Designing a minibinder for a bacterial DUF4258 protein

This site presents two kinds of chemistry side by side. Along a helical stretch of the target, a bacterial DUF4258 domain-containing protein, aromatic and aliphatic side chains give way to glutamate and lysine. A binder has to cover the oily surface while accommodating charges that are costly to remove from water.

The target sequence is: MRVLSEVVITNPRGWAVDTYVIIFLLELKKAVASKQFAVIPREKNNAFLARCGMTPAEREELVAGLTSHDYMSGPEYDRDYPKEQDIWKFKKRFGRREIYIKLKLVTKGNGYYAKCLSFHD

Our starting minibinder, 65 residues long, is: NQPASSGPPSPAERARLKAEMERLLERLKKLMKEFDAAGGNSPELMAESDRLKAQVKEVMRRLAQ

Co-folded model of the target and the binder:
């Protein structure tokens, strides 16, 4: 039943995670609006844009428009860069494609720089 | 409005903290929509986001005790 999935599955840390997701997304929107955003130029990320005909501007808009409904997992420790912030994963439907998105917010001065590590199907 | 002791919250205080968290989350969701509508160019919305973030952090700290 829907009630049991809302109460029994959700623990205090469960809705605390939802809170962190919303804060993460707000800070992401602020970083993108402040031009503090980049996608790591990995082959798989670049190939995806070419394959689906998406522009970098459209990608940026999609990332800034993520909601808590797109949340997949995280925060996860970044073993490759242990002094940086954790990795957050999202999944967004785009047409018939499902885009896997990995993001982090790196502390930079008094704000954040948003790095998109993955943006591909 | 802190007592001399900052020990773990009572069951009644936990209930109040949970209700406060729900209110803060609803405001954060509305703020995200307002931020989108303003095109990211609102010092007032940015200041409010910082205040809400601090409030959420404190509520989370209290609930984690």
């Amino acid at each position: 039943m829907r009630v049991l999935s809302e109460v029994v599955i959700t623990n205090p840390r469960g809705w605390a995670v939802d809170t962190y997701v919303i804060i993460f997304l707000l800070e992401l929107k602020k970083a993108v609006a402040s031009k503090q955003f980049a996608v790591i130029p990995r082959e798989k990320n670049n190939a995806f844009l070419a394959r689906c005909g998406m522009t970098p501007a459209e990608r940026e808009e999609l990332v800034a428009g993520l909601t808590s409904h797109d949340y997949m997992s995280g925060p996860e420790y970044d073993r490759d860069y242990p002094k940086e912030q954790d990795i957050w994963k999202f999944k967004k439907r785009f047409g018939r494609r499902e885009i896997y998105i990995k993001l982090k917010l790196v502390t930079k001065g008094n704000g954040y720089y948003a790095k998109c590590l993955s943006f591909h199907d | 409005n802190q007592p001399a002791s900052s020990g773990p919250p009572s069951p009644a205080e936990r209930a109040r903290l949970k209700a406060e968290m729900e209110r803060l989350l609803e405001r954060l969701k509305k703020l995200m929509k307002e931020f989108d509508a303003a095109g990211g160019n609102s010092p007032e919305l940015m200041a409010e986001s910082d205040r809400l973030k601090a409030q959420v952090k404190e509520v989370m700290r209290r609930l984690a005790q």

Every structure and binding outcome here comes from a computational prediction, and none has been measured.

The binder meets the target with two helices. Binder residues K18, M21 and L63 gather around the target's W15. In the middle, binder residues including L25, L28, M32, V56 and M60 cover target A16, T19, Y20, I22, I23 and L26. At the charged end, binder F35 lies against target K29 and K30, while binder D36, D50 and K53 form salt bridges with target K29, K30 and E27, respectively. All mutations are in the binder, and each variant is made from and compared with the best design so far, the incumbent.

We begin with K18→E, L28→F, D50→Q and M60→N, a combination predicted to be severely damaging. In the incumbent, these positions touch target W15, I22 and I23, K30, and A16 and Y20, respectively. The variant cannot be placed reliably on the target. Crowding by phenylalanine or the loss of methionine's nonpolar surface could be responsible, but we cannot separate the mutations.

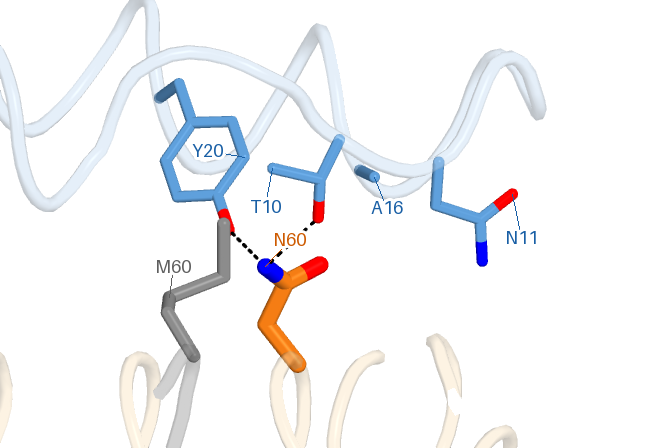
Binder M60→N is shown near target A16 and Y20, with the old side chain gray, the new one orange and target residues blue. Only one of the repeated predictions is pictured each time, with dashes for its possible hydrogen bonds; the description keeps to bonds found in a majority of the models.

Pairing F35→L with D36→N is predicted to be damaging. Where the phenyl ring rests on target K29 and K30, leucine only grazes L26 and K29. Asparagine offers target K29 a hydrogen bond in place of a salt bridge. Binder S49 also loses its hydrogen bond to target K30, and binder V56 its contact with target I23. Reduced packing and the missing charge may both contribute.

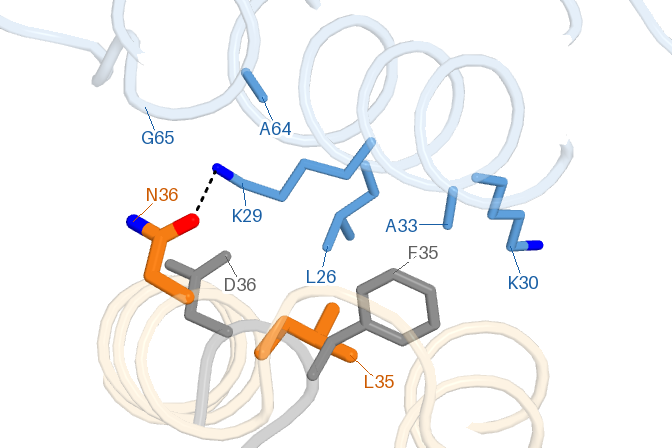
Binder F35→L and D36→N appear with target L26, K29, K30 and A33.

On its own, V56→K is predicted to do severe damage. This valine in the second helix sits against target T19 and I23, and with lysine there the model finds no dependable binding arrangement. The likely difficulty is a long, charged side chain entering a largely nonpolar space with nothing to compensate for its lost water.

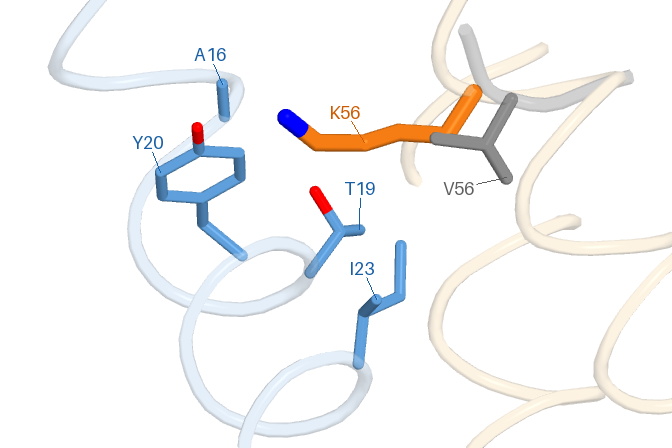
Binder V56→K is drawn among target A16, T19, Y20 and I23.

For F35→E, the prediction is also strongly damaging. An acid might seem a natural partner for target K29 and K30, yet replacing the ring that lies against them leaves no well-defined complex. Remember that a lysine is hydrocarbon for most of its length. These lysines may need a broad surface to rest on more than another countercharge.

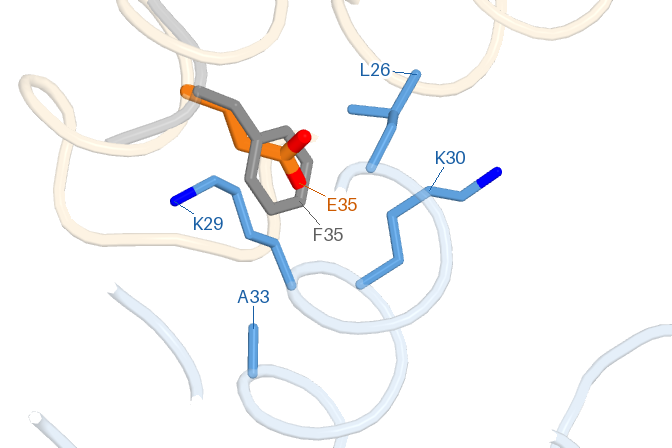
Binder F35→E is overlaid on the earlier design's pose beside target L26, K29, K30 and A33.

V56→T is predicted to be tolerated, with essentially no change, so the incumbent stays. Threonine keeps the contact with target I23 but gives up T19, and binder M60 no longer rests on target A16. Threonine has nearly the same branched shape as valine, which may explain why this position accepts it and rejects lysine.

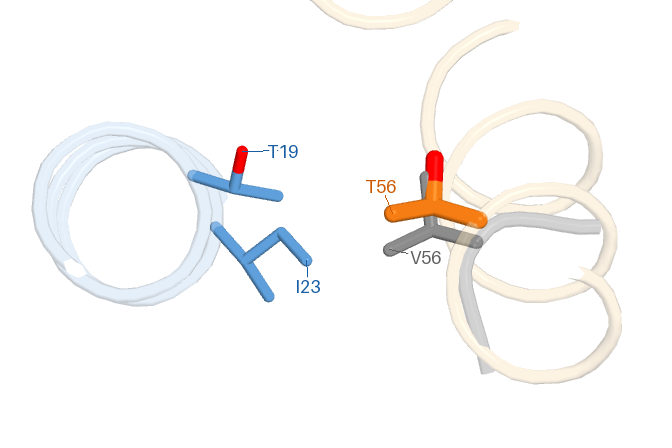
Binder V56→T is shown with target T19 and I23.

Next come L31→K and F35→H, together predicted to be highly damaging. Binder L31 originally just brushes target L26, while binder F35 covers the target lysines. The variant has no trustworthy placement. Histidine is a smaller, more polar ring, and the new lysine brings positive charge toward a region that already carries some, so either could be at fault.

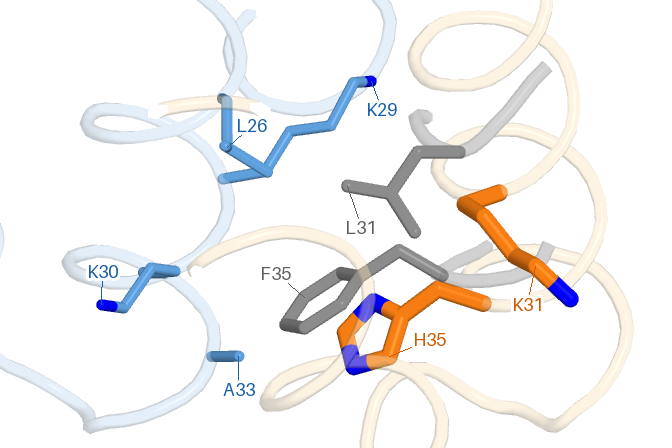
Binder F35→H and L31→K appear beside target L26, K29, K30 and A33.

With D50→S, the predicted effect is neutral, and the mutation is not carried forward. The aspartate forms a salt bridge with target K30 but also sits near the like charge of target E27. Serine scarcely reaches K30, and binder V56 loses contact with target T19. Removing an attraction and a repulsion together plausibly leaves the balance where it was.

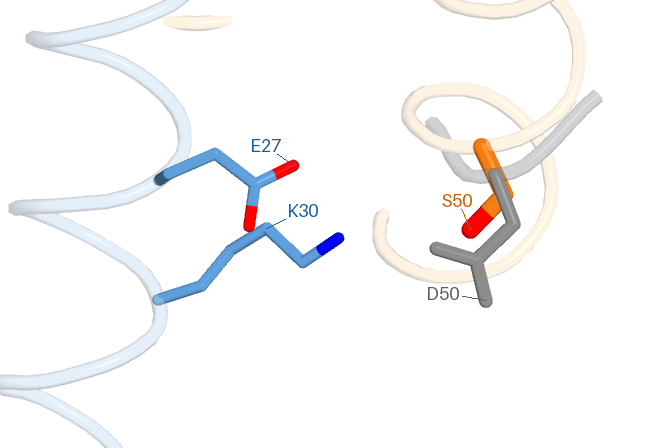
Binder D50→S is drawn with target E27 and K30.

A variant carrying L28→R, K29→Q, V56→L and M60→W is predicted to be severely damaging. Binder L28 and K29 normally meet target I22, L28 and V56 share target I23, and M60 covers target A16 and Y20. No reliable interface remains to inspect. Arginine puts a charge against the isoleucines, and the larger residues at 56 and 60 may overfill the space between the proteins.

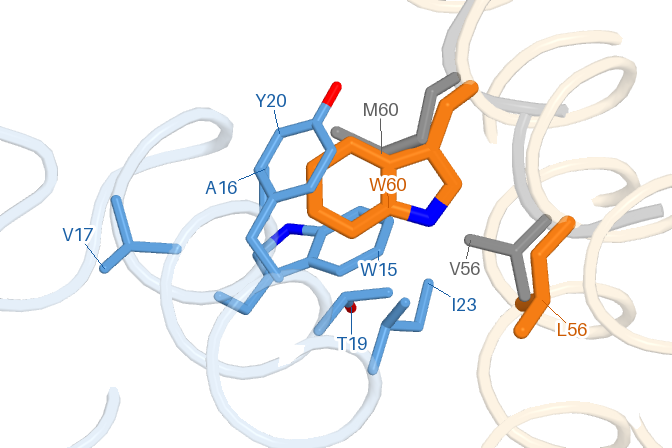
Binder M60→W and V56→L are overlaid on the earlier design's pose near target A16, T19, Y20 and I23.

Heavy damage is likewise predicted for K18→E, M32→D, D50→N and A64→D. In the incumbent, binder K18 touches target W15, D50 pairs with target K30, and A64 skims target R13. Binder M32 reaches across target I22, L26 and K29. The variant's position on the target is uncertain. A short, charged aspartate seems a poor substitute for that methionine, although this variant does not isolate it.

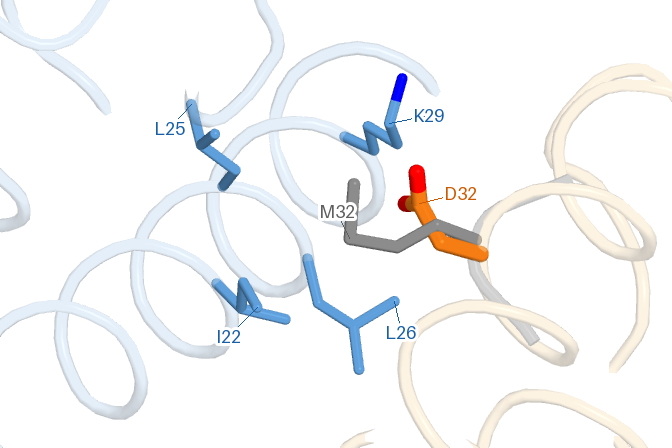
Binder M32→D is overlaid on the earlier design's pose among target I22, L25, L26 and K29.

The set K18→R, L31→S, K53→R and L63→R is predicted to be very damaging. Binder K18 and L63 flank target W15, L31 lies at the edge of target L26, and K53 runs along target I23 to pair with E27. After mutation, no convincing complex emerges. Even charge-preserving substitutions change shape, and replacing the leucines removes nonpolar surface that may support the binder's fold as well as its interface.

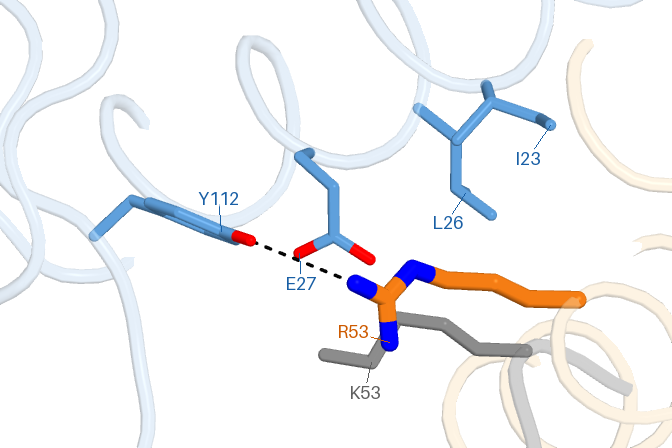
Binder K53→R is shown with target I23, L26, E27 and Y112.

Combining L25→D, L28→I, L31→E and L63→F is predicted to be strongly damaging. These leucines meet target T19, I22 and I23, the edge of L26, and W15, respectively, and without them the model cannot settle on a binding arrangement. The new acids facing mostly uncharged surface are reasonable suspects, though the altered shapes at 28 and 63 could matter too.

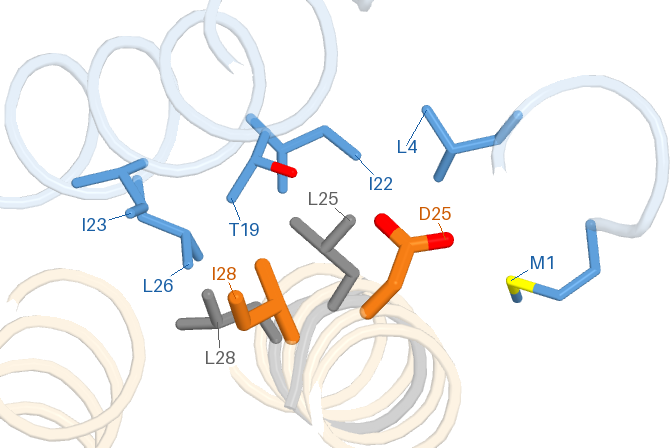
Binder L28→I and L25→D appear with target T19, I22, I23 and L26.

The single mutation M21→H is predicted to be highly advantageous, and this variant becomes the incumbent. Methionine at this position in the first helix rests against target W15. Histidine preserves that contact and adds a hydrogen bond to target T19. Its ring combines a flat face with polar nitrogens, which probably suits a spot between a tryptophan and a threonine. The gain comes even though binder V56 loses its packing against target T19 and I23.

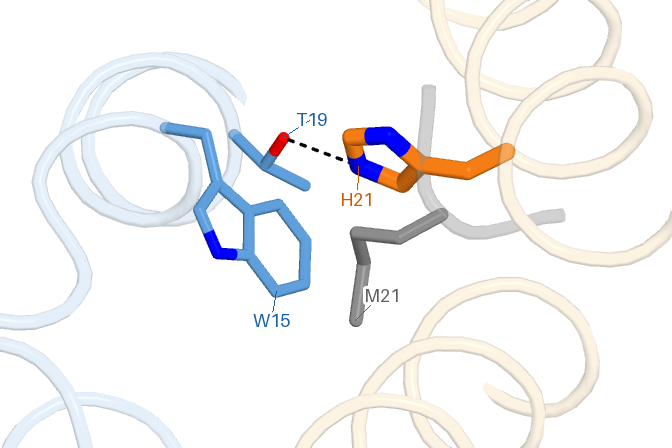
Binder M21→H is drawn beside target W15 and T19.

On that background, F35→W with S49→L is predicted to be advantageous, and both are carried forward. In the incumbent, F35 touches target L26 and K30, whereas tryptophan lies against target K29. Leucine at 49 keeps serine's contact with target L26 but cannot make its hydrogen bond to K30. Binder K53 now also reaches target L26, while binder M60 loses target A16. More nonpolar bulk around L26 and the lysine stems may outweigh the lost hydrogen bond, but the credit belongs to the pair.

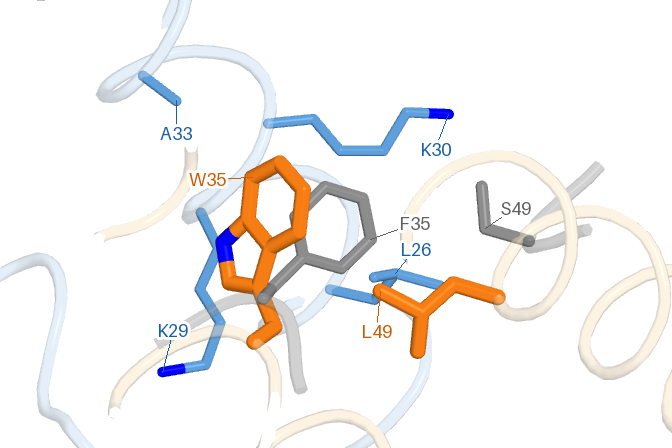
Binder F35→W and S49→L are shown with target L26, K29, K30 and A33.

Adding L24→I, G40→H, M46→L and K57→L is predicted to be advantageous, giving a new incumbent with all four. In the binder's loop, glycine hardly reaches target A33, while histidine settles against target K29 and A64. At 57, a lysine that only brushes target V3 and I23 becomes a leucine seated on I23. Position 46 touches target K30 before and after, and position 24 has no consistent target contact in either form.

Elsewhere, binder W35 gains target L26 and K30, and binder V56 regains target T19, although binder L25 and M32 lose target I22. The new packing at 40 and 57 is an appealing explanation, but neither mutation is tested alone.

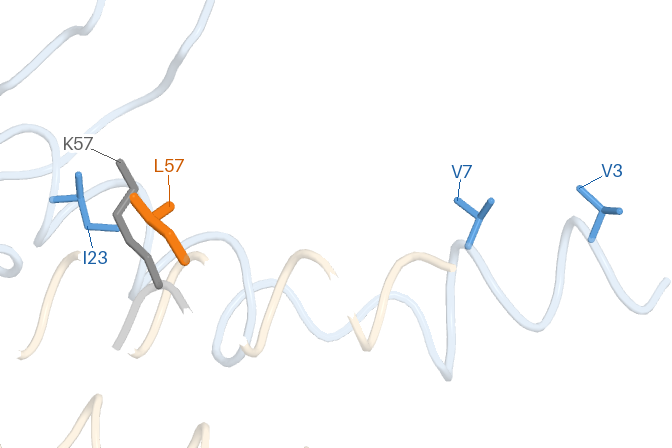
Binder K57→L appears with target V3, V7 and I23.

E22→I together with W35→Y is predicted to be tolerated without a clear gain, and the incumbent is retained. Isoleucine reaches target W15 from a position where glutamate has no stable contact. Tyrosine stays against target K29 but lacks tryptophan's contacts with L26 and K30. A gain at one end may offset a loss at the other, or both effects may simply be small.

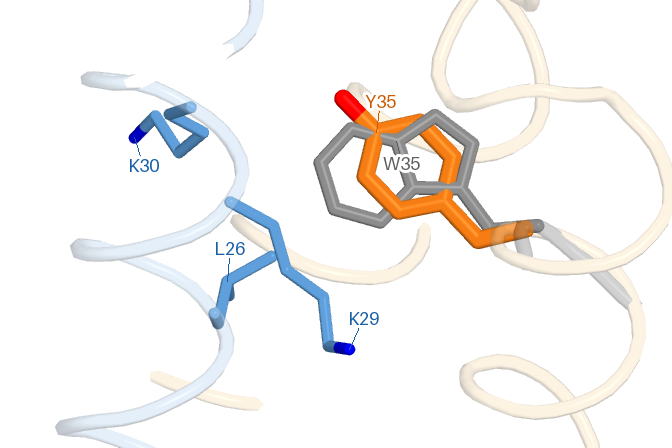
Binder W35→Y is drawn with target L26, K29 and K30.

For H21→E, L28→M, W35→Y and D36→L, the predicted result is severely damaging. The binder shifts on the target. Glutamate still hydrogen-bonds to target T19 but loses the packing against W15, while methionine keeps leucine's contact with target I22. Neither 35 nor 36 now touches the target consistently, and the salt bridge to target K29 is gone. Since tyrosine is tolerated in the previous variant, it seems unlikely to explain this alone. Weakening both ends of the interface at once is the more plausible cause.

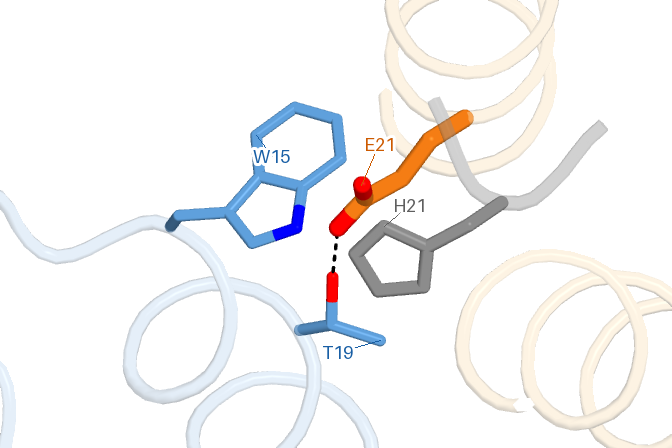
Binder H21→E is shown beside target W15 and T19.

The best design overall therefore carries M21→H, L24→I, F35→W, G40→H, M46→L, S49→L and K57→L. Together these are predicted to be highly advantageous relative to the start, and the interface is modelled with confidence.

Its sequence is: NQPASSGPPSPAERARLKAEHERILERLKKLMKEWDAAGHNSPELLAELDRLKAQVLEVMRRLAQ

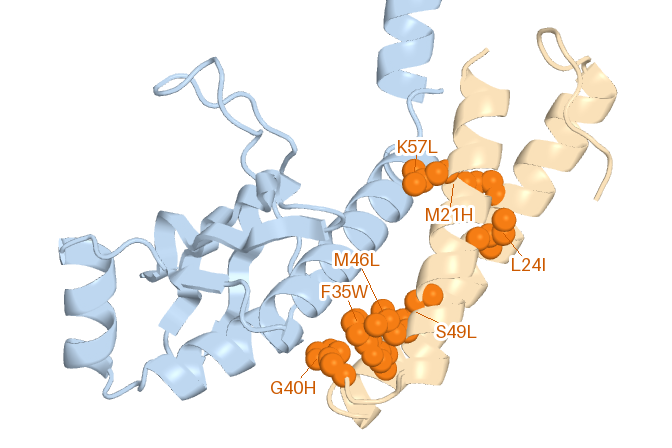
The whole final complex is shown with the target pale blue, the binder pale orange and side chains that differ from the start as orange spheres.

So what does this target want from a binder? At target W15 and T19, the predictions favor a side chain that can both pack and hydrogen-bond. Histidine at binder position 21 does this, and it is the only improvement traced to a single mutation. Across the middle, they favor nonpolar residues at binder positions 25, 28, 32 and 60, with L63 against the target's tryptophan and a compact valine or threonine at 56. Leucines at binder 49 and 57, covering target L26 and I23, belong to the favored combinations.

At the charged end, the predictions favor a large aromatic ring at binder position 35, lying along target K29 and K30, with the binder's loop H40 alongside. The best design keeps the salt bridges from binder D36 to target K29 and from binder K53 to target E27, while the one from binder D50 appears dispensable. The clearest things to avoid are lysine at 56 and glutamate at 35. The combined variants suggest, less directly, the same caution about putting charges in place of the binder's other nonpolar contacts.